# Designing a minibinder for a Rhodovibrionaceae PAS domain protein

The binder covers a surface made of a helix, the strand beside it and a partly helical stretch near the target's C-terminus. The target is a PAS domain S-box-containing protein from Rhodovibrionaceae, possibly just one domain of it, and the binder has 64 residues.

Target sequence: MLLDEAYARITDAERERSFVMSDPARPDNPIVFANDAFLRLTGYARDEVMGHNCRFLQTPETDGASAAALREAMTQPTAITVDILNRAKDGTPFWNRLRIRPIFGDDGSLENFVGVQNPINADDVRASPLWGIASMAM

Starting binder: SYFDGFSSEQLEEKAKNMADFVKAYKNGELSEYPDAQVGIYLKVIAKFLKENPELARFFLKYLQ

All structures and outcomes here are computed by modelling and comparing interfaces, not measured. Each step mutates the parent, the best binder so far.

## Step 1: I to Q at position 40

Problem: What happens when this second-helix residue turns polar?

Solution: The mutant comes out far behind in the prediction. Isoleucine lies against target A69, E72, A73, Q76 and I80, whereas glutamine finds no lasting partner and the binder shifts. This largely nonpolar patch probably suits an amide poorly.

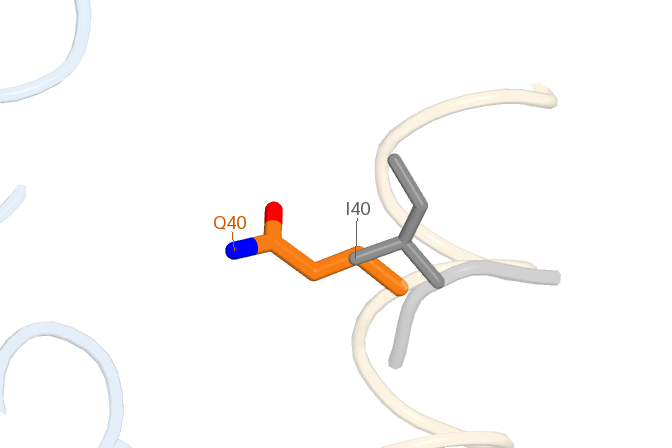
I to Q at position 40, old binder overlaid on the new pose, with the old side chain gray, the new orange and no target residue (otherwise blue) near enough to draw. Here and below, any dashes link polar atoms that lie close in one sampled model; the text counts only contacts that most of the models share.

## Step 2: A to P at position 36, Y to D at position 41

Problem: How does the second helix take a proline and an acid?

Solution: The prediction puts the pair far behind, in a different pose. Position 36 moves from target T78 to R101. Binder Y41 nestles against target I80, V82, L130 and I133 and hydrogen-bonds to the T81 backbone; aspartate instead touches G132 and I133 and bonds to the I133 and A134 backbone. Losing the ring or straining the helix could be responsible.

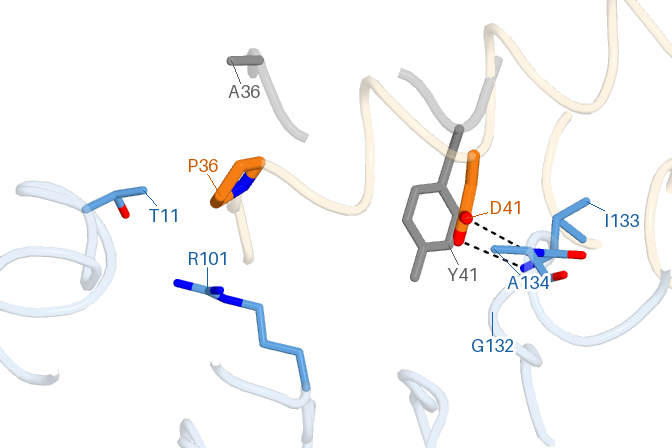
A to P at position 36 and Y to D at position 41, old binder overlaid on the new pose, with target R101, G132, I133 and A134.

## Step 3: Y to F at position 33, Q to N at position 37

Problem: What follows from trimming a loop hydroxyl and shortening a second-helix amide?

Solution: This design lands far behind in the prediction. Position 33 keeps target P129 but loses L130. Position 37 keeps target I80 but loses T81 and its backbone hydrogen bond, perhaps because asparagine cannot reach. The binder shifts, and neither mutation can be blamed alone.

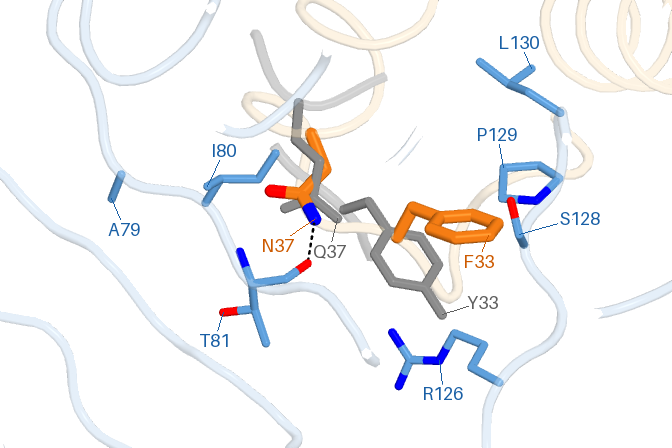
Y to F at position 33 and Q to N at position 37, with target I80, T81, P129 and L130.

## Step 4: Y to F at position 33, Q to T at position 37

Problem: What if threonine accompanies the phenylalanine instead?

Solution: The pair comes out behind the parent in the prediction. Neither new residue holds a consistent contact, so their links to target P129, L130, I80 and T81 lapse. Threonine, too, may be short for this site.

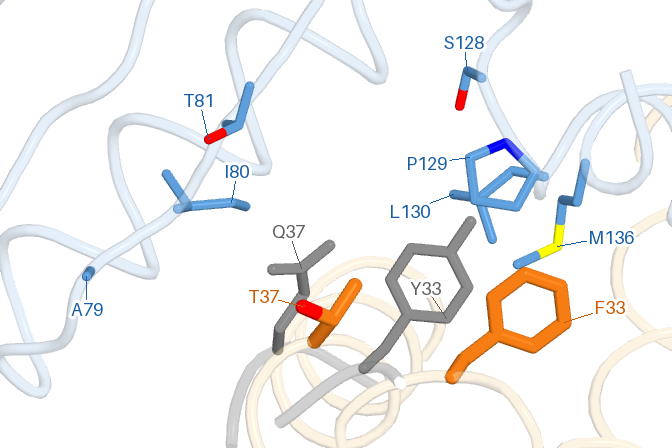
Y to F at position 33 and Q to T at position 37, with target I80, T81, P129 and L130.

## Step 5: N to L at position 17

Problem: How does a nonpolar replacement in the first helix fare?

Solution: Leucine falls behind in the prediction. Asparagine rests against target W131 and S135 and hydrogen-bonds to the serine. Leucine only grazes these and G132, and its side chain cannot make that bond, a likely cost.

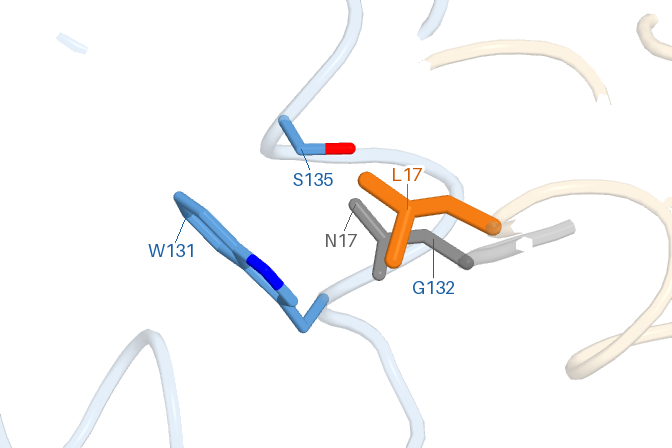
N to L at position 17, with target W131, G132 and S135.

## Step 6: Y to R at position 2, Y to D at position 41

Problem: What if two tyrosines become charged?

Solution: The result is far behind in the prediction, with no reliable placement. In the parent, Y2 in the opening loop hydrogen-bonds to the target M136 backbone, and Y41 covers a hydrophobic patch. Aspartate 41, shared with step 2, is a suspect, though not isolated here.

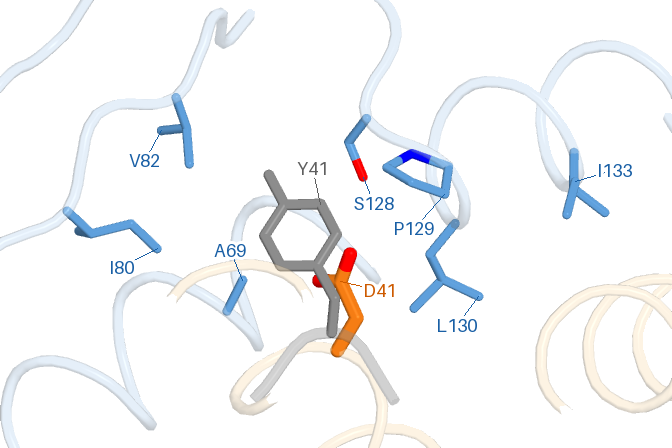
Y to D at position 41, with target I80, V82, L130 and I133.

## Step 7: F to Y at position 3, I to T at position 40

Problem: What do hydroxyls in the opening loop and second helix do?

Solution: Together they come out far behind in the prediction. Position 3 lets go of target M136. Threonine keeps target A69, E72 and I80 and hydrogen-bonds to Q76, but loses A73. Step 1 hints that polarity at 40 contributes.

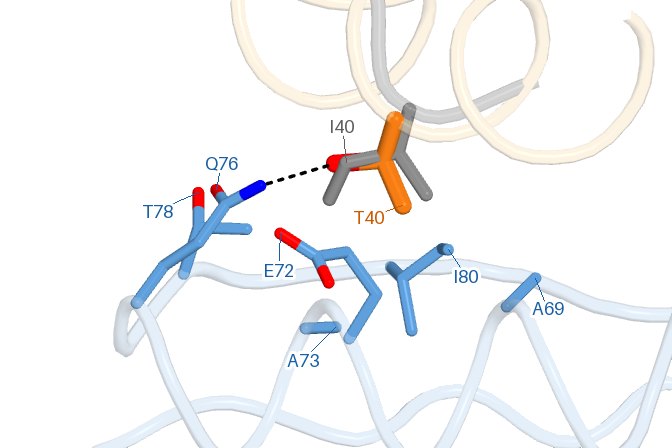
I to T at position 40, with target A69, E72, A73, Q76 and I80.

## Step 8: Y to N at position 2

Problem: How does a small amide fare in the opening loop?

Solution: Asparagine comes out ahead in the prediction, and this design becomes the parent. The hydrogen bond to the target M136 backbone disappears with no lasting replacement, so the contacts do not explain the gain.

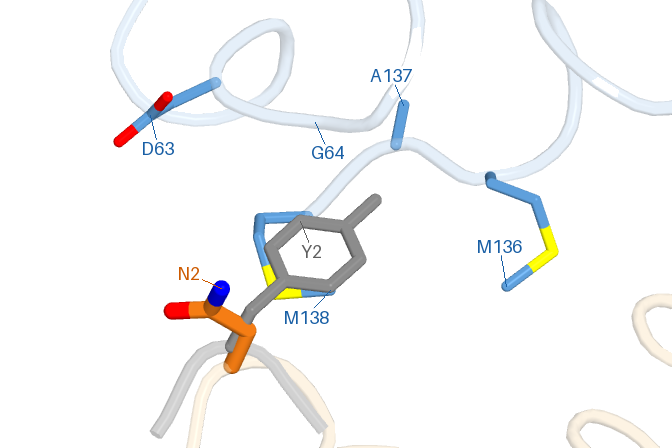
Y to N at position 2, with target D63, G64, M136, A137 and M138.

## Step 9: Y to W at position 41

Problem: What does a larger ring do here?

Solution: The prediction leaves tryptophan far behind. Tyrosine meets target I80, L130 and I133 and bonds to the T81 backbone; tryptophan moves to A65, A69 and P129 as the binder shifts. Ring shape and the hydroxyl probably both matter.

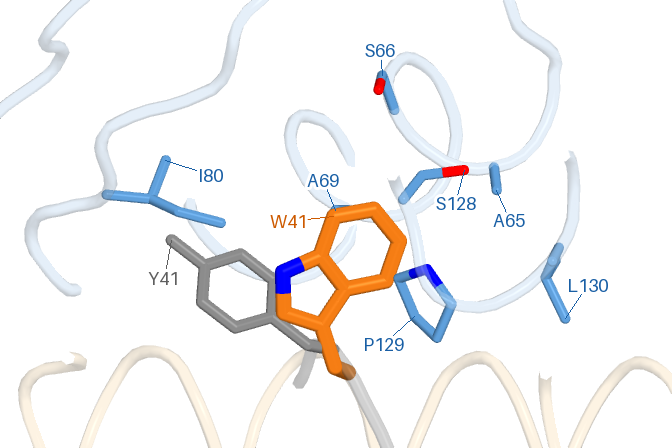
Y to W at position 41, with target A65, A69, I80, P129 and L130.

## Step 10: Y to M at position 33, V to L at position 44

Problem: How do a flexible loop side chain and a larger second-helix one fare?

Solution: They end up far behind in the prediction, with a shifted pose. Position 33 loses target L130. Valine 44 sits against target A65, A68 and A69, while leucine loses A65. It may fit this shallow surface badly, but the two effects are inseparable.

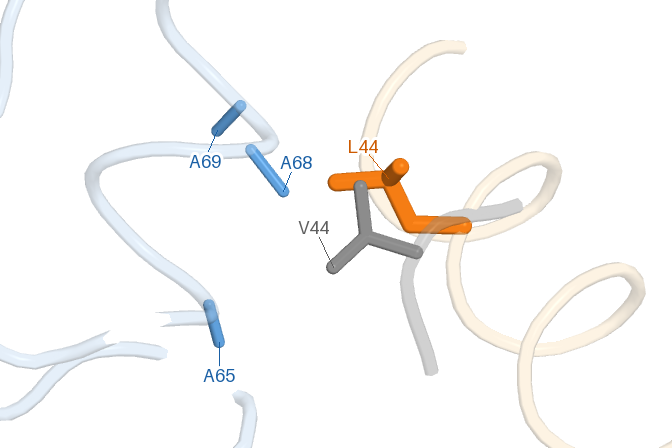
V to L at position 44, with target A65, A68 and A69.

## Step 11: Y to D at position 41

Problem: What does this aspartate do alone?

Solution: It comes out far behind in the prediction, and the binder cannot be placed reliably. A short, charged side chain seems unable to replace the ring among target I80, L130 and I133. This could account for steps 2 and 6.

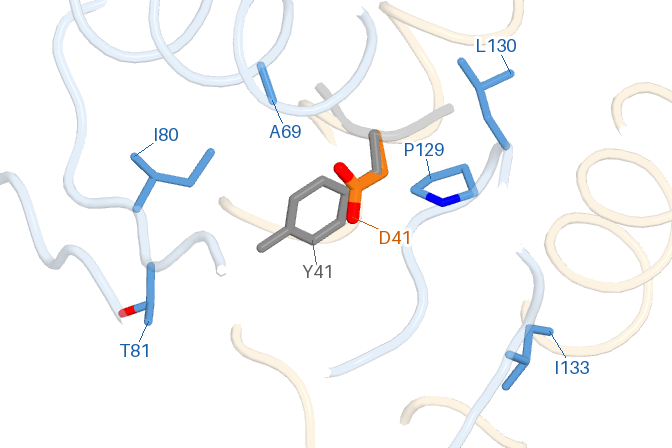
Y to D at position 41, with target I80, T81, L130 and I133.

## Step 12: Y to Q at position 33, A to L at position 36

Problem: What if the loop loses its ring while the second helix gains bulk?

Solution: The mutant trails far behind in the prediction. Glutamine leaves target L130 and merely brushes R126, leucine loses alanine's faint touch on target T78, and the binder shifts. Every replacement of Y33 loses L130, although each comes with another mutation.

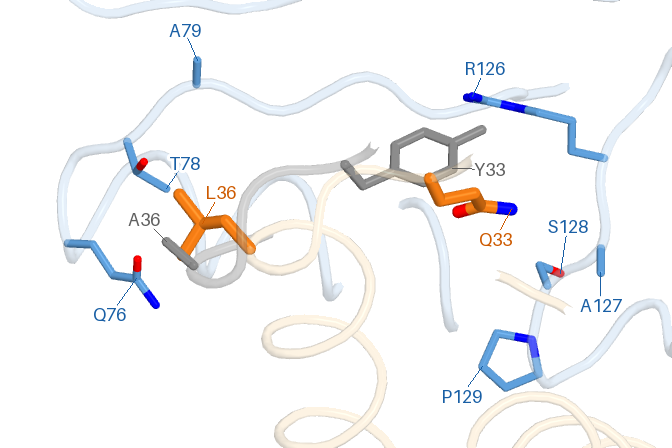
Y to Q at position 33 and A to L at position 36, with target T78, R126 and P129.

## Step 13: M to H at position 18, F to N at position 48

Problem: What if a residue in each of the first two helices turns polar?

Solution: The prediction places this pair far behind and finds no dependable pose. In the parent, both residues touch target M136, and binder F48 also covers G64 and A65. Lost hydrophobic cover at either position is a plausible cause.

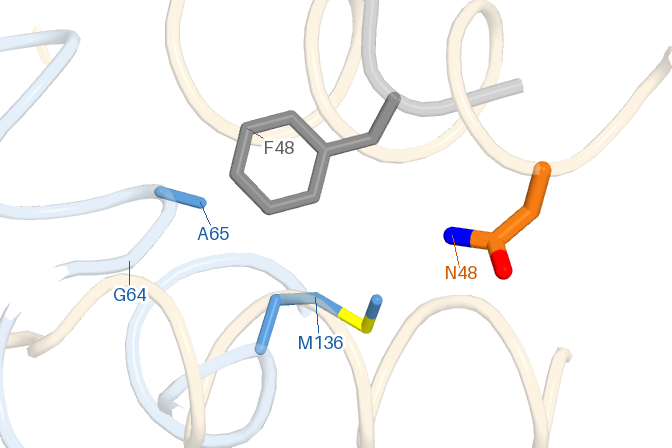
F to N at position 48, overlaid on the earlier design's pose, with target G64, A65 and M136.

## Step 14: L to I at position 30, Y to F at position 41

Problem: How do two conservative swaps, in the loop and second helix, fare?

Solution: They come out far behind in the prediction. Position 30 loses target P129. In a shifted pose, phenylalanine meets target A69, P129 and L130, giving up I80, I133 and the T81 bond. The missing hydroxyl may matter, but so may the isoleucine.

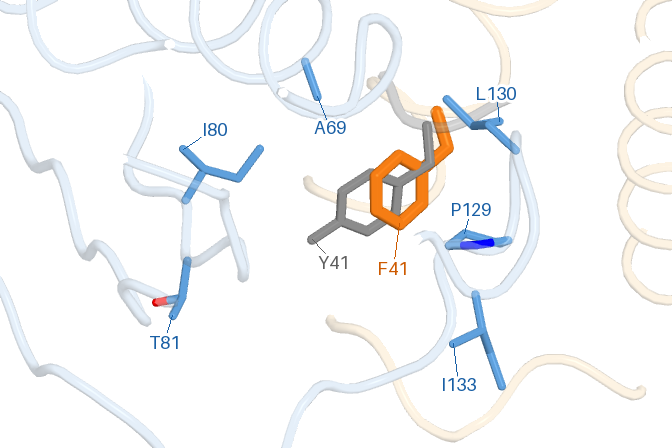
Y to F at position 41, with target A69, I80, T81, P129, L130 and I133.

## Step 15: N to R at position 2, K to M at position 14

Problem: What if the opening loop gains a positive charge and the first helix loses one?

Solution: This pair comes out ahead in the prediction and becomes the parent. Where asparagine had no regular partner, arginine touches target A137 and forms a salt bridge and backbone hydrogen bond with D63, despite the like-charged R71 nearby. Methionine keeps lysine's contact with target M136 but drops its bond to the S135 backbone. Either the charge pairing or a better hydrophobic match could explain the gain.

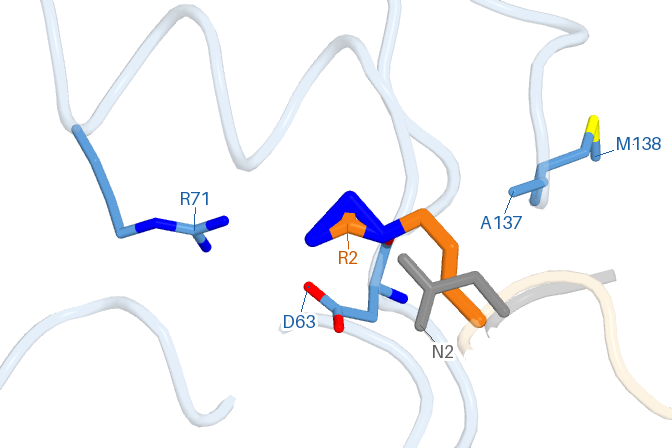
N to R at position 2, with target D63, R71, A137 and M138.

## Step 16: V to A at position 44

Problem: What does a smaller side chain do in this second-helix position?

Solution: Alanine comes out far behind in the prediction. It only skims target A65, losing A68 and A69, and binder Q37 loses its bond to target T81. With step 10, this suggests that valine's size and shape suit the spot.

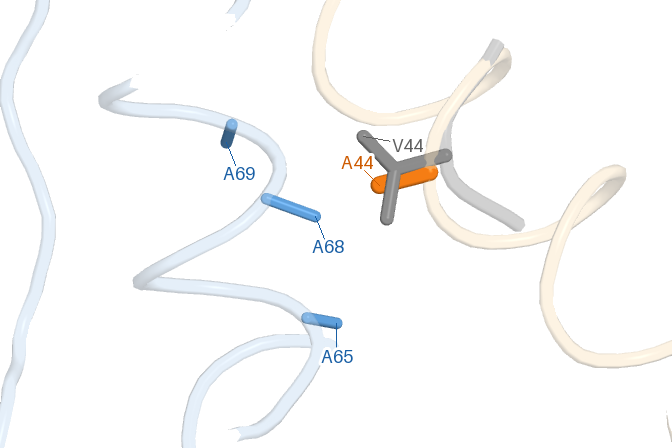
V to A at position 44, with target A65, A68 and A69.

## What this target wants

The best design overall is that of step 15, carrying R2 and M14. It comes out ahead of the start, with a confidently predicted interface.

Final binder: SRFDGFSSEQLEEMAKNMADFVKAYKNGELSEYPDAQVGIYLKVIAKFLKENPELARFFLKYLQ

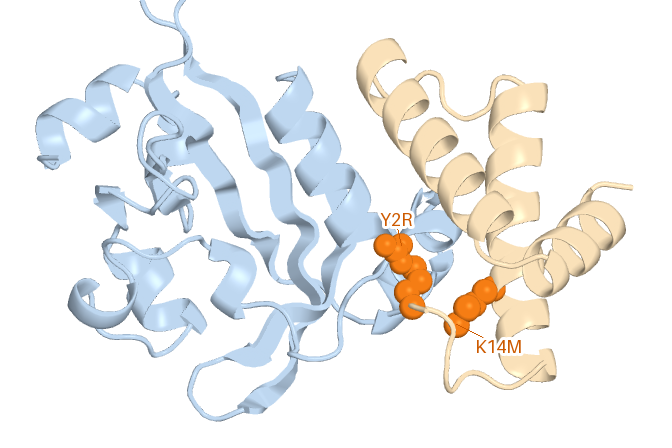
The final complex, with the target pale blue, the binder pale orange and side chains that differ from the start as orange spheres.

The predictions favor a second helix that carries the interface with closely fitted side chains: nonpolar I40 between the target's helix and strand, V44 against the target's alanines, and Y41 covering target I80, L130 and I133 while bonding to the T81 backbone. In the first helix, they favor hydrogen-bonding N17 beside target S135.

Paired mutations give less certain support for binder Y33 against target L130, a long amide at 37, and hydrophobic M18 and F48 around target M136. Binder R2 near target D63 and M14 beside target M136 are favored as a pair.

The predictions argue against polarity at binder position 40, aspartate or tryptophan at 41, shrinking 44 and leucine at 17.